Nanobody design review for a bacterial DUF2200 domain-containing protein

This site on the DUF2200 domain-containing protein poses a problem of mixed chemistry. Its helices and loops place aliphatic and aromatic side chains among serines and charges of both signs, so a binder has to cover nonpolar surface while finding partners for the polar groups it buries.

Target sequence: MEKHRIYSVSVASVYPHYVAKAEKKGRTKAEVDEIICWLTGYGPQALDDQLAKNTSLENFFAQAPRMNPSRSLITGVICGVRVEEIQDTTMREIRYLDKLIDELAKGKAMDKILRK

Starting nanobody (VHH): QVQLVESGGGMVQPGGSLRLSCAASGFTFSIYYMSWVRRAPGKGPEWVSYINHNGSDIDYADSVKGRFTISRDNAKNTLYLQMNSLKPEDTALYYCAREGYTSDGLEIDIWGQGTQVTVSS

Predicted complex (target, then binder):
Amino acid sequence: MEKHRIYSVSVASVYPHYVAKAEKKGRTKAEVDEIICWLTGYGPQALDDQLAKNTSLENFFAQAPRMNPSRSLITGVICGVRVEEIQDTTMREIRYLDKLIDELAKGKAMDKILRK
Amino acid sequence: QVQLVESGGGMVQPGGSLRLSCAASGFTFSIYYMSWVRRAPGKGPEWVSYINHNGSDIDYADSVKGRFTISRDNAKNTLYLQMNSLKPEDTALYYCAREGYTSDGLEIDIWGQGTQVTVSS
Repeated sequence: MEKHRIYSVSVASVYPHYVAKAEKKGRTKAEVDEIICWLTGYGPQALDDQLAKNTSLENFFAQAPRMNPSRSLITGVICGVRVEEIQDTTMREIRYLDKLIDELAKGKAMDKILRK
Repeated sequence: QVQLVESGGGMVQPGGSLRLSCAASGFTFSIYYMSWVRRAPGKGPEWVSYINHNGSDIDYADSVKGRFTISRDNAKNTLYLQMNSLKPEDTALYYCAREGYTSDGLEIDIWGQGTQVTVSS
């Protein structure tokens, strides 16, 4: 478990993993982008800018325009932990995104993924 | 198409130095964690060092700390391992490796073929 190393991972190296996971299950890059933008408040161009700058995951969430307050409704297990039980803010934001992409890959409808 | 090609191995006396290089191609080198792993004769793989995409996160195995230095040149798509004060126990096949993000964390997803380092009198 290399949790501190994950904070220093570039979002640009994580993003292809998410797109590949979704596309293997017939979901789309556009849906991945919509989830990221919903979670973080980045617009599509701002997301592209962060990817191009190789922003670390830690800084990606720290610089987010507005983390969606409905993210607190995200619950359940991802990567062996319950997301609602994660205390560290940075790890929790990362696992929220991991959880949402996992739901997409498992076929969940976008209106259920994007909590209100 | 995705390739990691190591070079710079060879024979050296105890106390000597070598610099290993790893040329990366077929992927965007500048966004990935990279690592060095070694395999001594008759032994399993032993992690040596890692470096993140911009050098802000670096670590070493205790057995090499203070003697080895990992670095990278993203403009040249090259990873380096400077090895000083070499000991016979450093004799191994040294692999360059790329670490990819997975749901379980960072895992090696691309290996080079390795370059042999032999330290002996």

Every structure here is predicted, and every binding outcome is computed from the modelled interface rather than measured. Numbering runs sequentially along each chain, with no antibody scheme applied. Residues belong to the binder unless marked as the target's.

At the start, CDR1 and CDR2 lie mainly along the target stretch from R5 to S13. In CDR3, E99 pairs with target R5, L106 rests against target R5 and V9, and Y101 sits among target I6, V14, H17 and Y18.

1. N52M sharply decreases predicted affinity. In CDR2, N52 hydrogen-bonds to the backbone of target S8, and with methionine there the complex has no reliable predicted arrangement. The longer side chain lacks the amide, so it probably gives up that bond while demanding more room. The starting sequence remains the working design.

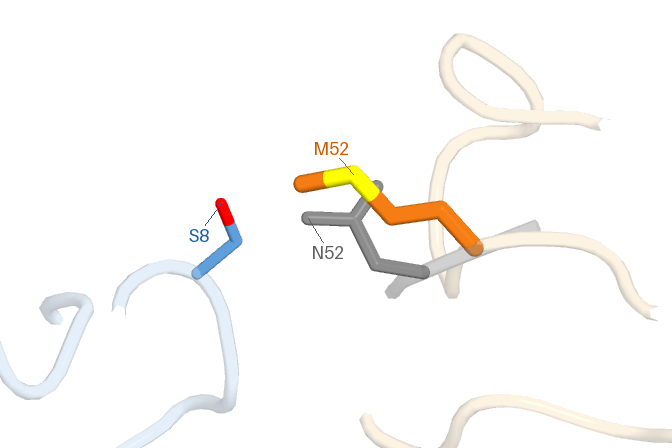
N52M beside target S8, with the old side chain in gray, the new one in orange and the target in blue. Dashes in these pictures mark polar contacts in a single prediction; the text goes by what most predictions agree on, which may be fewer bonds.

2. With T102I, computed binding goes down steeply. T102 in CDR3 only grazes target H17, yet the isoleucine design has no dependable placement on the target. So light a contact does not explain the loss, and threonine stays.

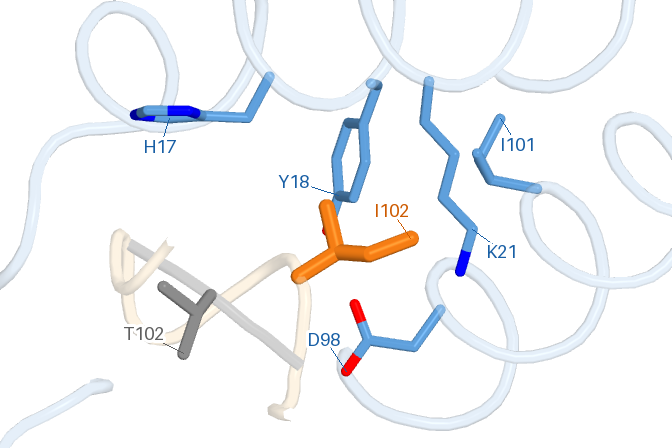
T102I with target H17, Y18, K21 and D98.

3. S103V leaves predicted affinity about the same. The CDR3 serine brushes target H17 and C79, whereas valine settles against target C79 and makes a backbone hydrogen bond to target R95. A nonpolar side chain is a reasonable neighbour for cysteine, but the added contacts bring no net gain and the swap is not kept.

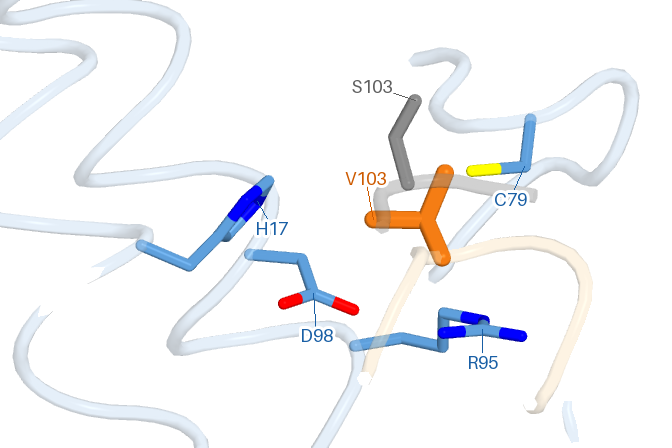
S103V with target H17, C79, R95 and D98.

4. I31Y brings a large decrease in predicted affinity. I31 in CDR1 lies against target A12 and S13, with its backbone hydrogen-bonded to target S10. The tyrosine design cannot be positioned with confidence. One reading is that the ring is too bulky for a spot where the main chain comes so close to the target. The working design is unchanged.

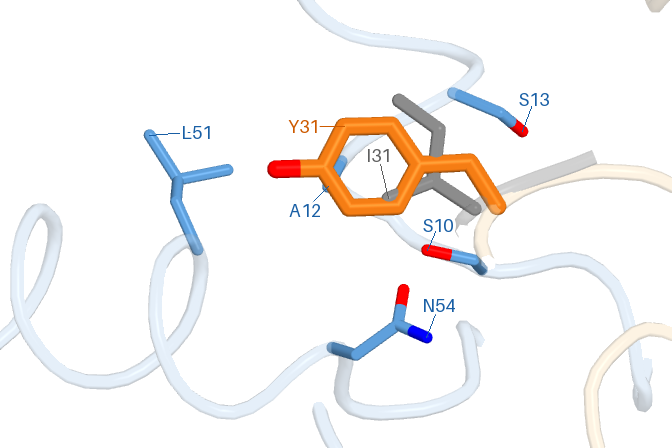
I31Y with target S10, A12, S13 and N54.

5. For Y33P+D57Y, computed binding goes up. In CDR1, Y33 covers target R5, S8 and V9 and hydrogen-bonds to the backbone of that arginine, while proline only skims target V9 and S13. In CDR2, D57 touches target S8, and tyrosine extends that contact to target R5. The arginine also trades its salt bridge with E99 for one with D59 and gains contact with W47, while N52 closes against target S8. Aromatic cover for the arginine seems to move from CDR1 to CDR2, though neither swap can be credited alone. Both enter the working design.

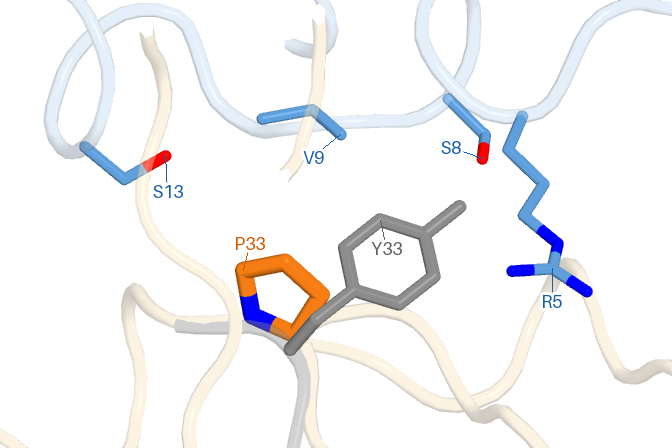
Y33P with target R5, S8, V9 and S13.

6. H53D+L106D sends computed binding far down. H53 in CDR2 rests on target S10 and hydrogen-bonds to the backbone of target N54, and L106 in CDR3 now covers target I6 and V9. With both aspartates, no trustworthy complex emerges. Burying a carboxylate against aliphatic side chains is probably costly, but losing the histidine could matter as much. Neither swap is retained.

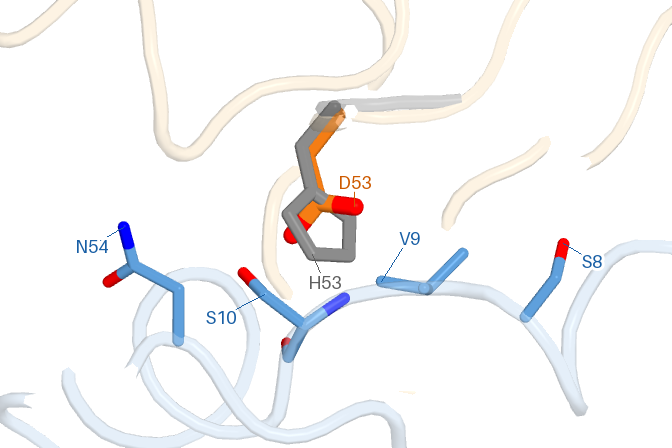
H53D, laid onto the earlier design's pose, with target S8, V9, S10 and N54.

7. After D104E, predicted affinity is essentially unchanged. Aspartate and glutamate at this CDR3 position both make only glancing contact with target C79. The extra methylene preserves the charge and finds no new partner, and the working design keeps D104.

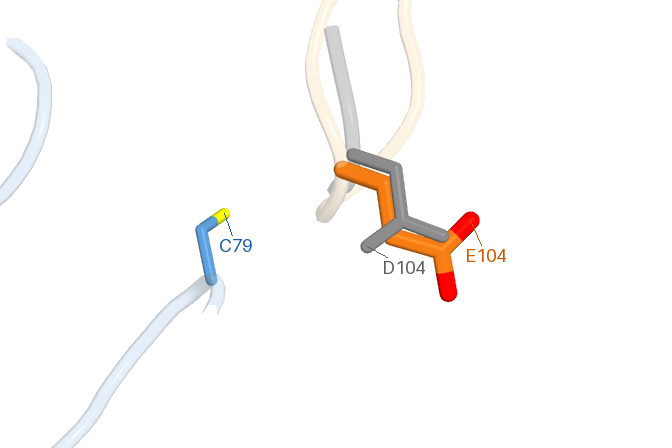
D104E beside target C79.

8. S103M holds computed binding about level. Serine lightly touches target H17, K21 and C79. Methionine spreads across target K21, I78, C79 and D98 and adds a backbone hydrogen bond to target R95, while Y101 loses its packing against target D98. As with valine, more contact from this side chain yields no clear benefit, so the swap is set aside.

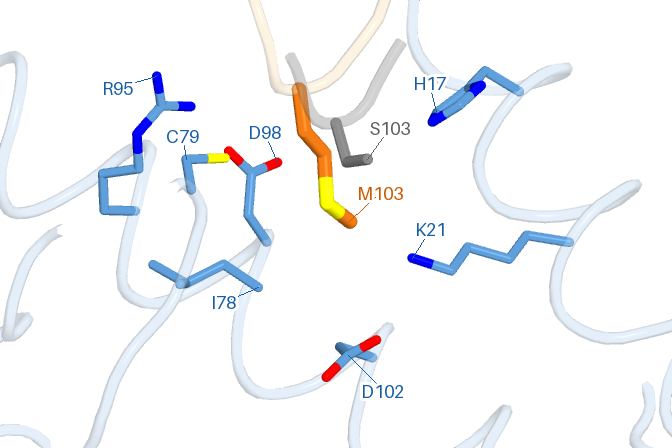
S103M with target K21, I78, C79, R95 and D98.

9. With Y57E, predicted affinity decreases greatly. Tyrosine lies against target R5 and S8, and glutamate still touches the arginine and hydrogen-bonds to the serine. An acid might look like a natural partner for arginine, but no salt bridge appears. The broad ring probably covers this patch better than a flexible, charged chain can, and Y57 stays.

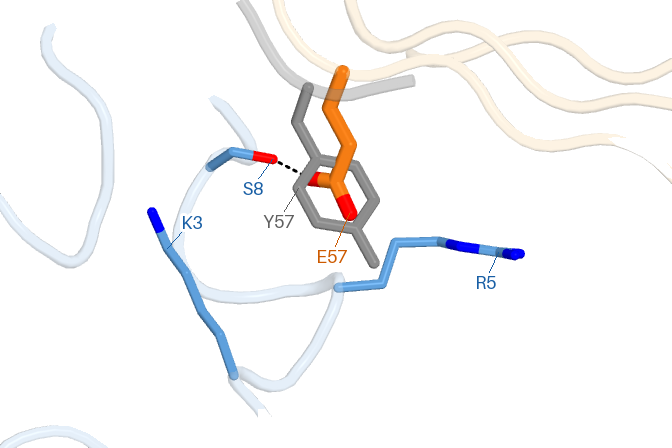
Y57E with target K3, R5 and S8.

10. S103G increases predicted affinity. Serine's faint contacts with target H17, K21 and C79 give way to similarly faint ones with target H17, C79, R95 and D98. The clearer change is next door, where D104 now sits against target C79 and makes a backbone hydrogen bond to target R95. Glycine's small size and backbone freedom may let the loop settle closer. The gain comes even though N52 and Y101 lose packing against target S8 and D98, respectively, and D59 ends up near the like charge of target E2. G103 joins the working design.

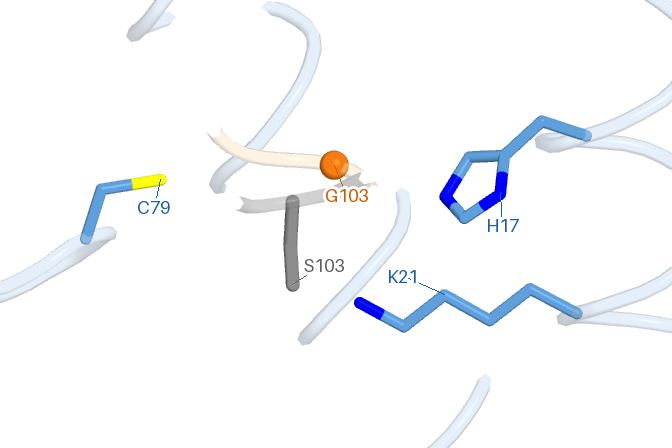
S103G with target H17, K21 and C79.

11. Under D59K+Y101I, computed binding goes down heavily. D59 in CDR2 forms a salt bridge with target R5. Y101 nestles among target I6, V14, H17 and Y18 and hydrogen-bonds to target R95 and D98. The new design has no reliable bound position. Lysine might suit the nearby target E2 but would be expected to repel target R5, and isoleucine has neither ring nor hydroxyl. The effects cannot be separated, and both swaps are dropped.

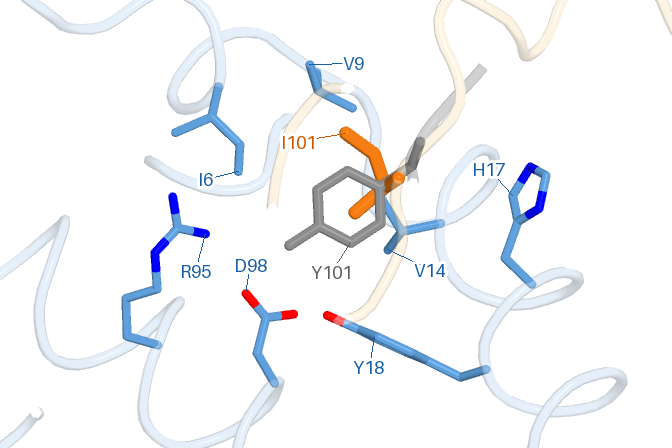
Y101I with target I6, V14, H17, Y18, R95 and D98.

12. I31S makes computed binding go up. Serine gives up isoleucine's contact with target A12 and S13, keeps the backbone hydrogen bond to target S10 and adds a hydrogen bond to target N54. H53 also comes to rest against target N54, while W47 leaves target R5. Together with the tyrosine result, this suggests that a small polar group suits the spot better than bulk does. S31 is carried into the working design.

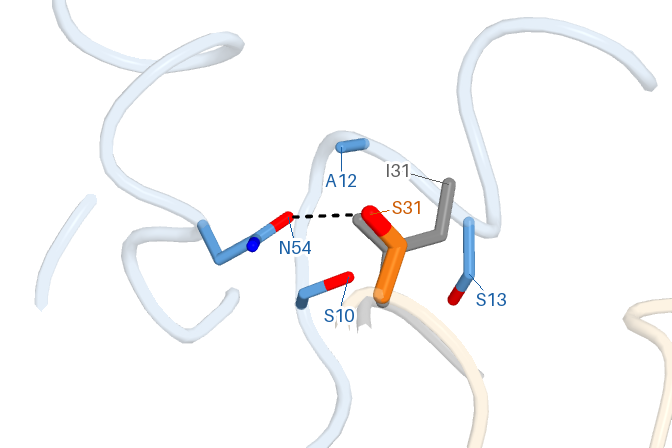
I31S with target S10, A12, S13 and N54.

13. D104S produces no clear change in predicted affinity. In the working design, D104 has a salt bridge to target R95 as well as its backbone hydrogen bond to that residue and its contact with target C79. Serine loses only the salt bridge, and Y101 gains a backbone hydrogen bond to target H17. The charge pair appears dispensable, but with nothing gained overall, D104 remains.

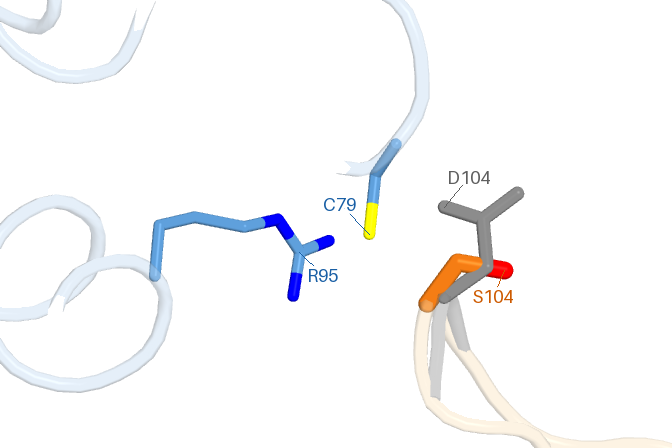
D104S with target C79 and R95.

14. G103R decreases predicted affinity. Arginine merely brushes target H17 and C79, and glycine's light touches on target R95 and D98 are gone. Y101 regains packing against target D98, but D104 loses its contact with target C79 and both its backbone hydrogen bond and its salt bridge to target R95. This supports the idea that glycine helps by letting its neighbour reach the target. G103 is kept.

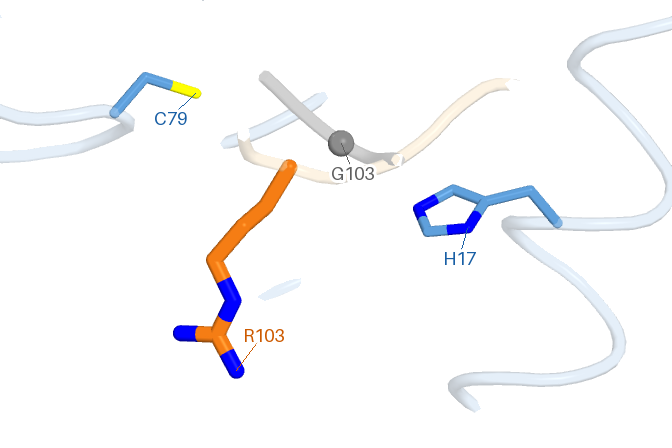
G103R with target H17 and C79.

15. With Y101N, computed binding goes down by a wide margin. Tyrosine spans target I6, V14, H17 and Y18 and bonds to target R95 and D98, whereas the asparagine design yields no convincing complex. A short amide can form hydrogen bonds, but it probably cannot fill this space or reach the same partners. The working design retains Y101.

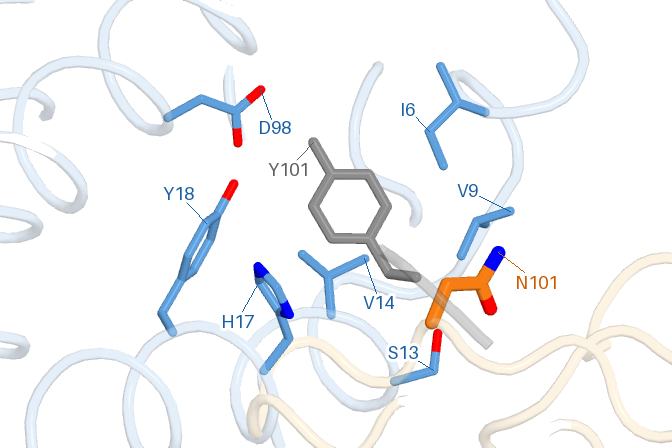
Y101N, laid onto the earlier design's pose, with target I6, V14, H17, Y18 and D98.

16. Y101F causes a steep decrease in predicted affinity. Phenylalanine preserves the ring contacts with target I6, V14, H17 and Y18, but the hydrogen bonds to target R95 and D98 disappear. Because the swap removes only the hydroxyl, it points to that group as a major contributor, plausibly because it satisfies charged residues beside the ring. Tyrosine stays.

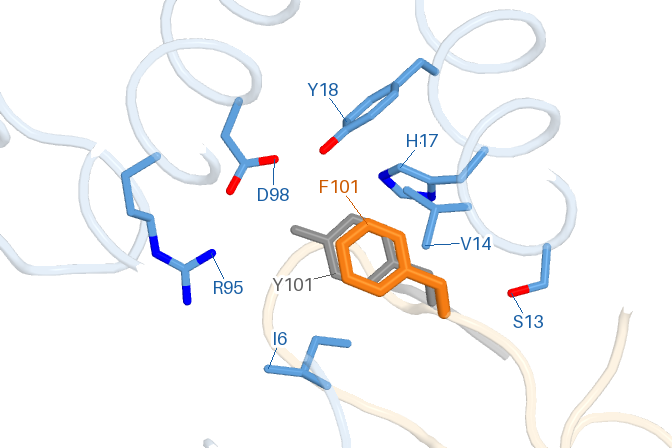
Y101F with target I6, V14, H17, Y18, R95 and D98.

17. For D104R, computed binding stays roughly where it is. Arginine keeps the contact with target C79 and the backbone hydrogen bond to target R95. The salt bridge is lost, as is the packing of P33 against target V9. Tolerance of a reversed charge suggests that this position works mainly through its backbone. The swap is not adopted.

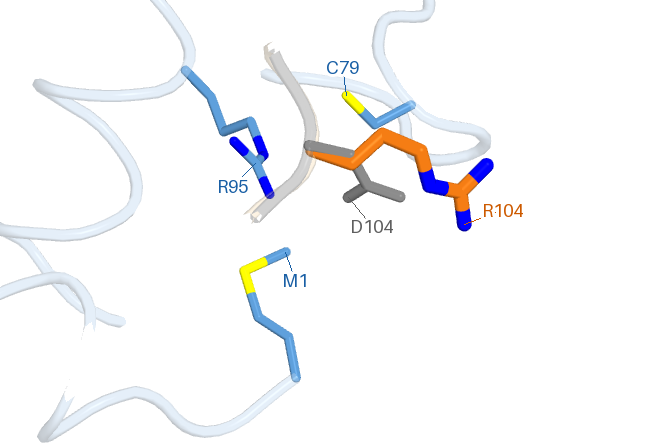
D104R with target M1, C79 and R95.

18. D104N leaves predicted affinity much as before. The neutral amide loses the salt bridge but maintains the backbone bond to target R95 and the contact with target C79, and W47 returns to target R5. This agrees with the indifference to the other side chains tried here, and D104 stays in place.

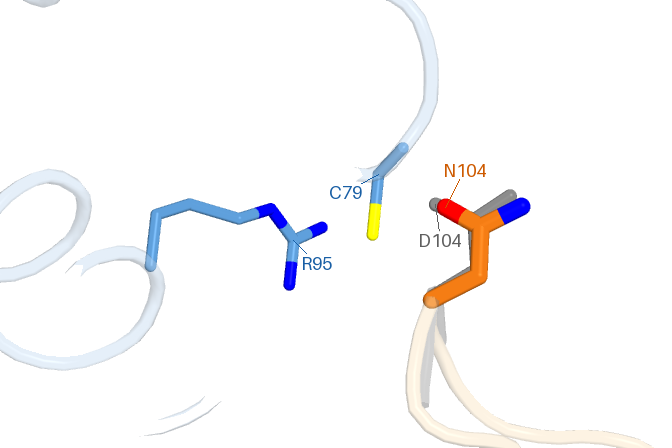
D104N with target C79 and R95.

19. With Y57F+Y101F, computed binding goes down sharply. Both rings lose their hydroxyls, one lying against target R5 and S8 and the other bonded to target R95 and D98, and the predicted placement becomes unreliable. Y101F alone already causes a large loss, so this design says little about the hydroxyl of Y57. Neither swap is taken forward.

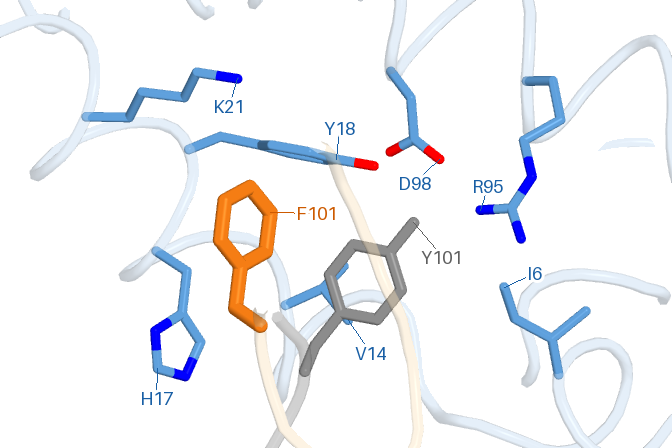
Y101F from the paired swap, with target I6, V14, H17, Y18, R95 and D98.

The best design overall is design 12, which carries I31S+Y33P+D57Y+S103G. Its predicted affinity is far higher than that of the start, and its interface is modelled with confidence.

Final sequence: QVQLVESGGGMVQPGGSLRLSCAASGFTFSSYPMSWVRRAPGKGPEWVSYINHNGSYIDYADSVKGRFTISRDNAKNTLYLQMNSLKPEDTALYYCAREGYTGDGLEIDIWGQGTQVTVSS

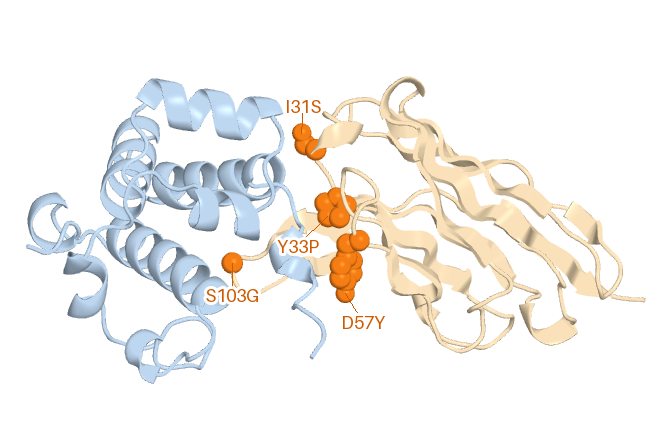
The whole final complex, with the target in pale blue, the binder in pale orange and the side chains that differ from the start as orange spheres.

The predictions favor, most clearly, a tyrosine at binder position 101, with its ring among target I6, V14, H17 and Y18 and its hydroxyl available to target R95 and D98. Neither a bare ring nor a short polar group substitutes for it. Around target R5, they favor aromatic cover from Y57, in a setting that includes Y50, L106 and a salt bridge from D59. P33 belongs to this arrangement, though its own contribution is untested.

Elsewhere the predictions favor small residues: serine at 31 to bond with target S10 and N54, and glycine at 103, which appears to bring the backbone of residue 104 to target R95. The side chain at 104 can be acidic, neutral polar or basic with little computed effect.

The swaps to avoid are tyrosine at 31, methionine at 52, glutamate at 57, isoleucine at 102 and arginine at 103. Acids at 53 and 106 and lysine at 59 are suspect, but the evidence against them comes only from paired swaps. Extra contact from a larger side chain at 103 does not by itself raise predicted affinity. The models favor a close backbone fit, with aromatic rings and hydrogen-bonding groups placed where the target has partners for them.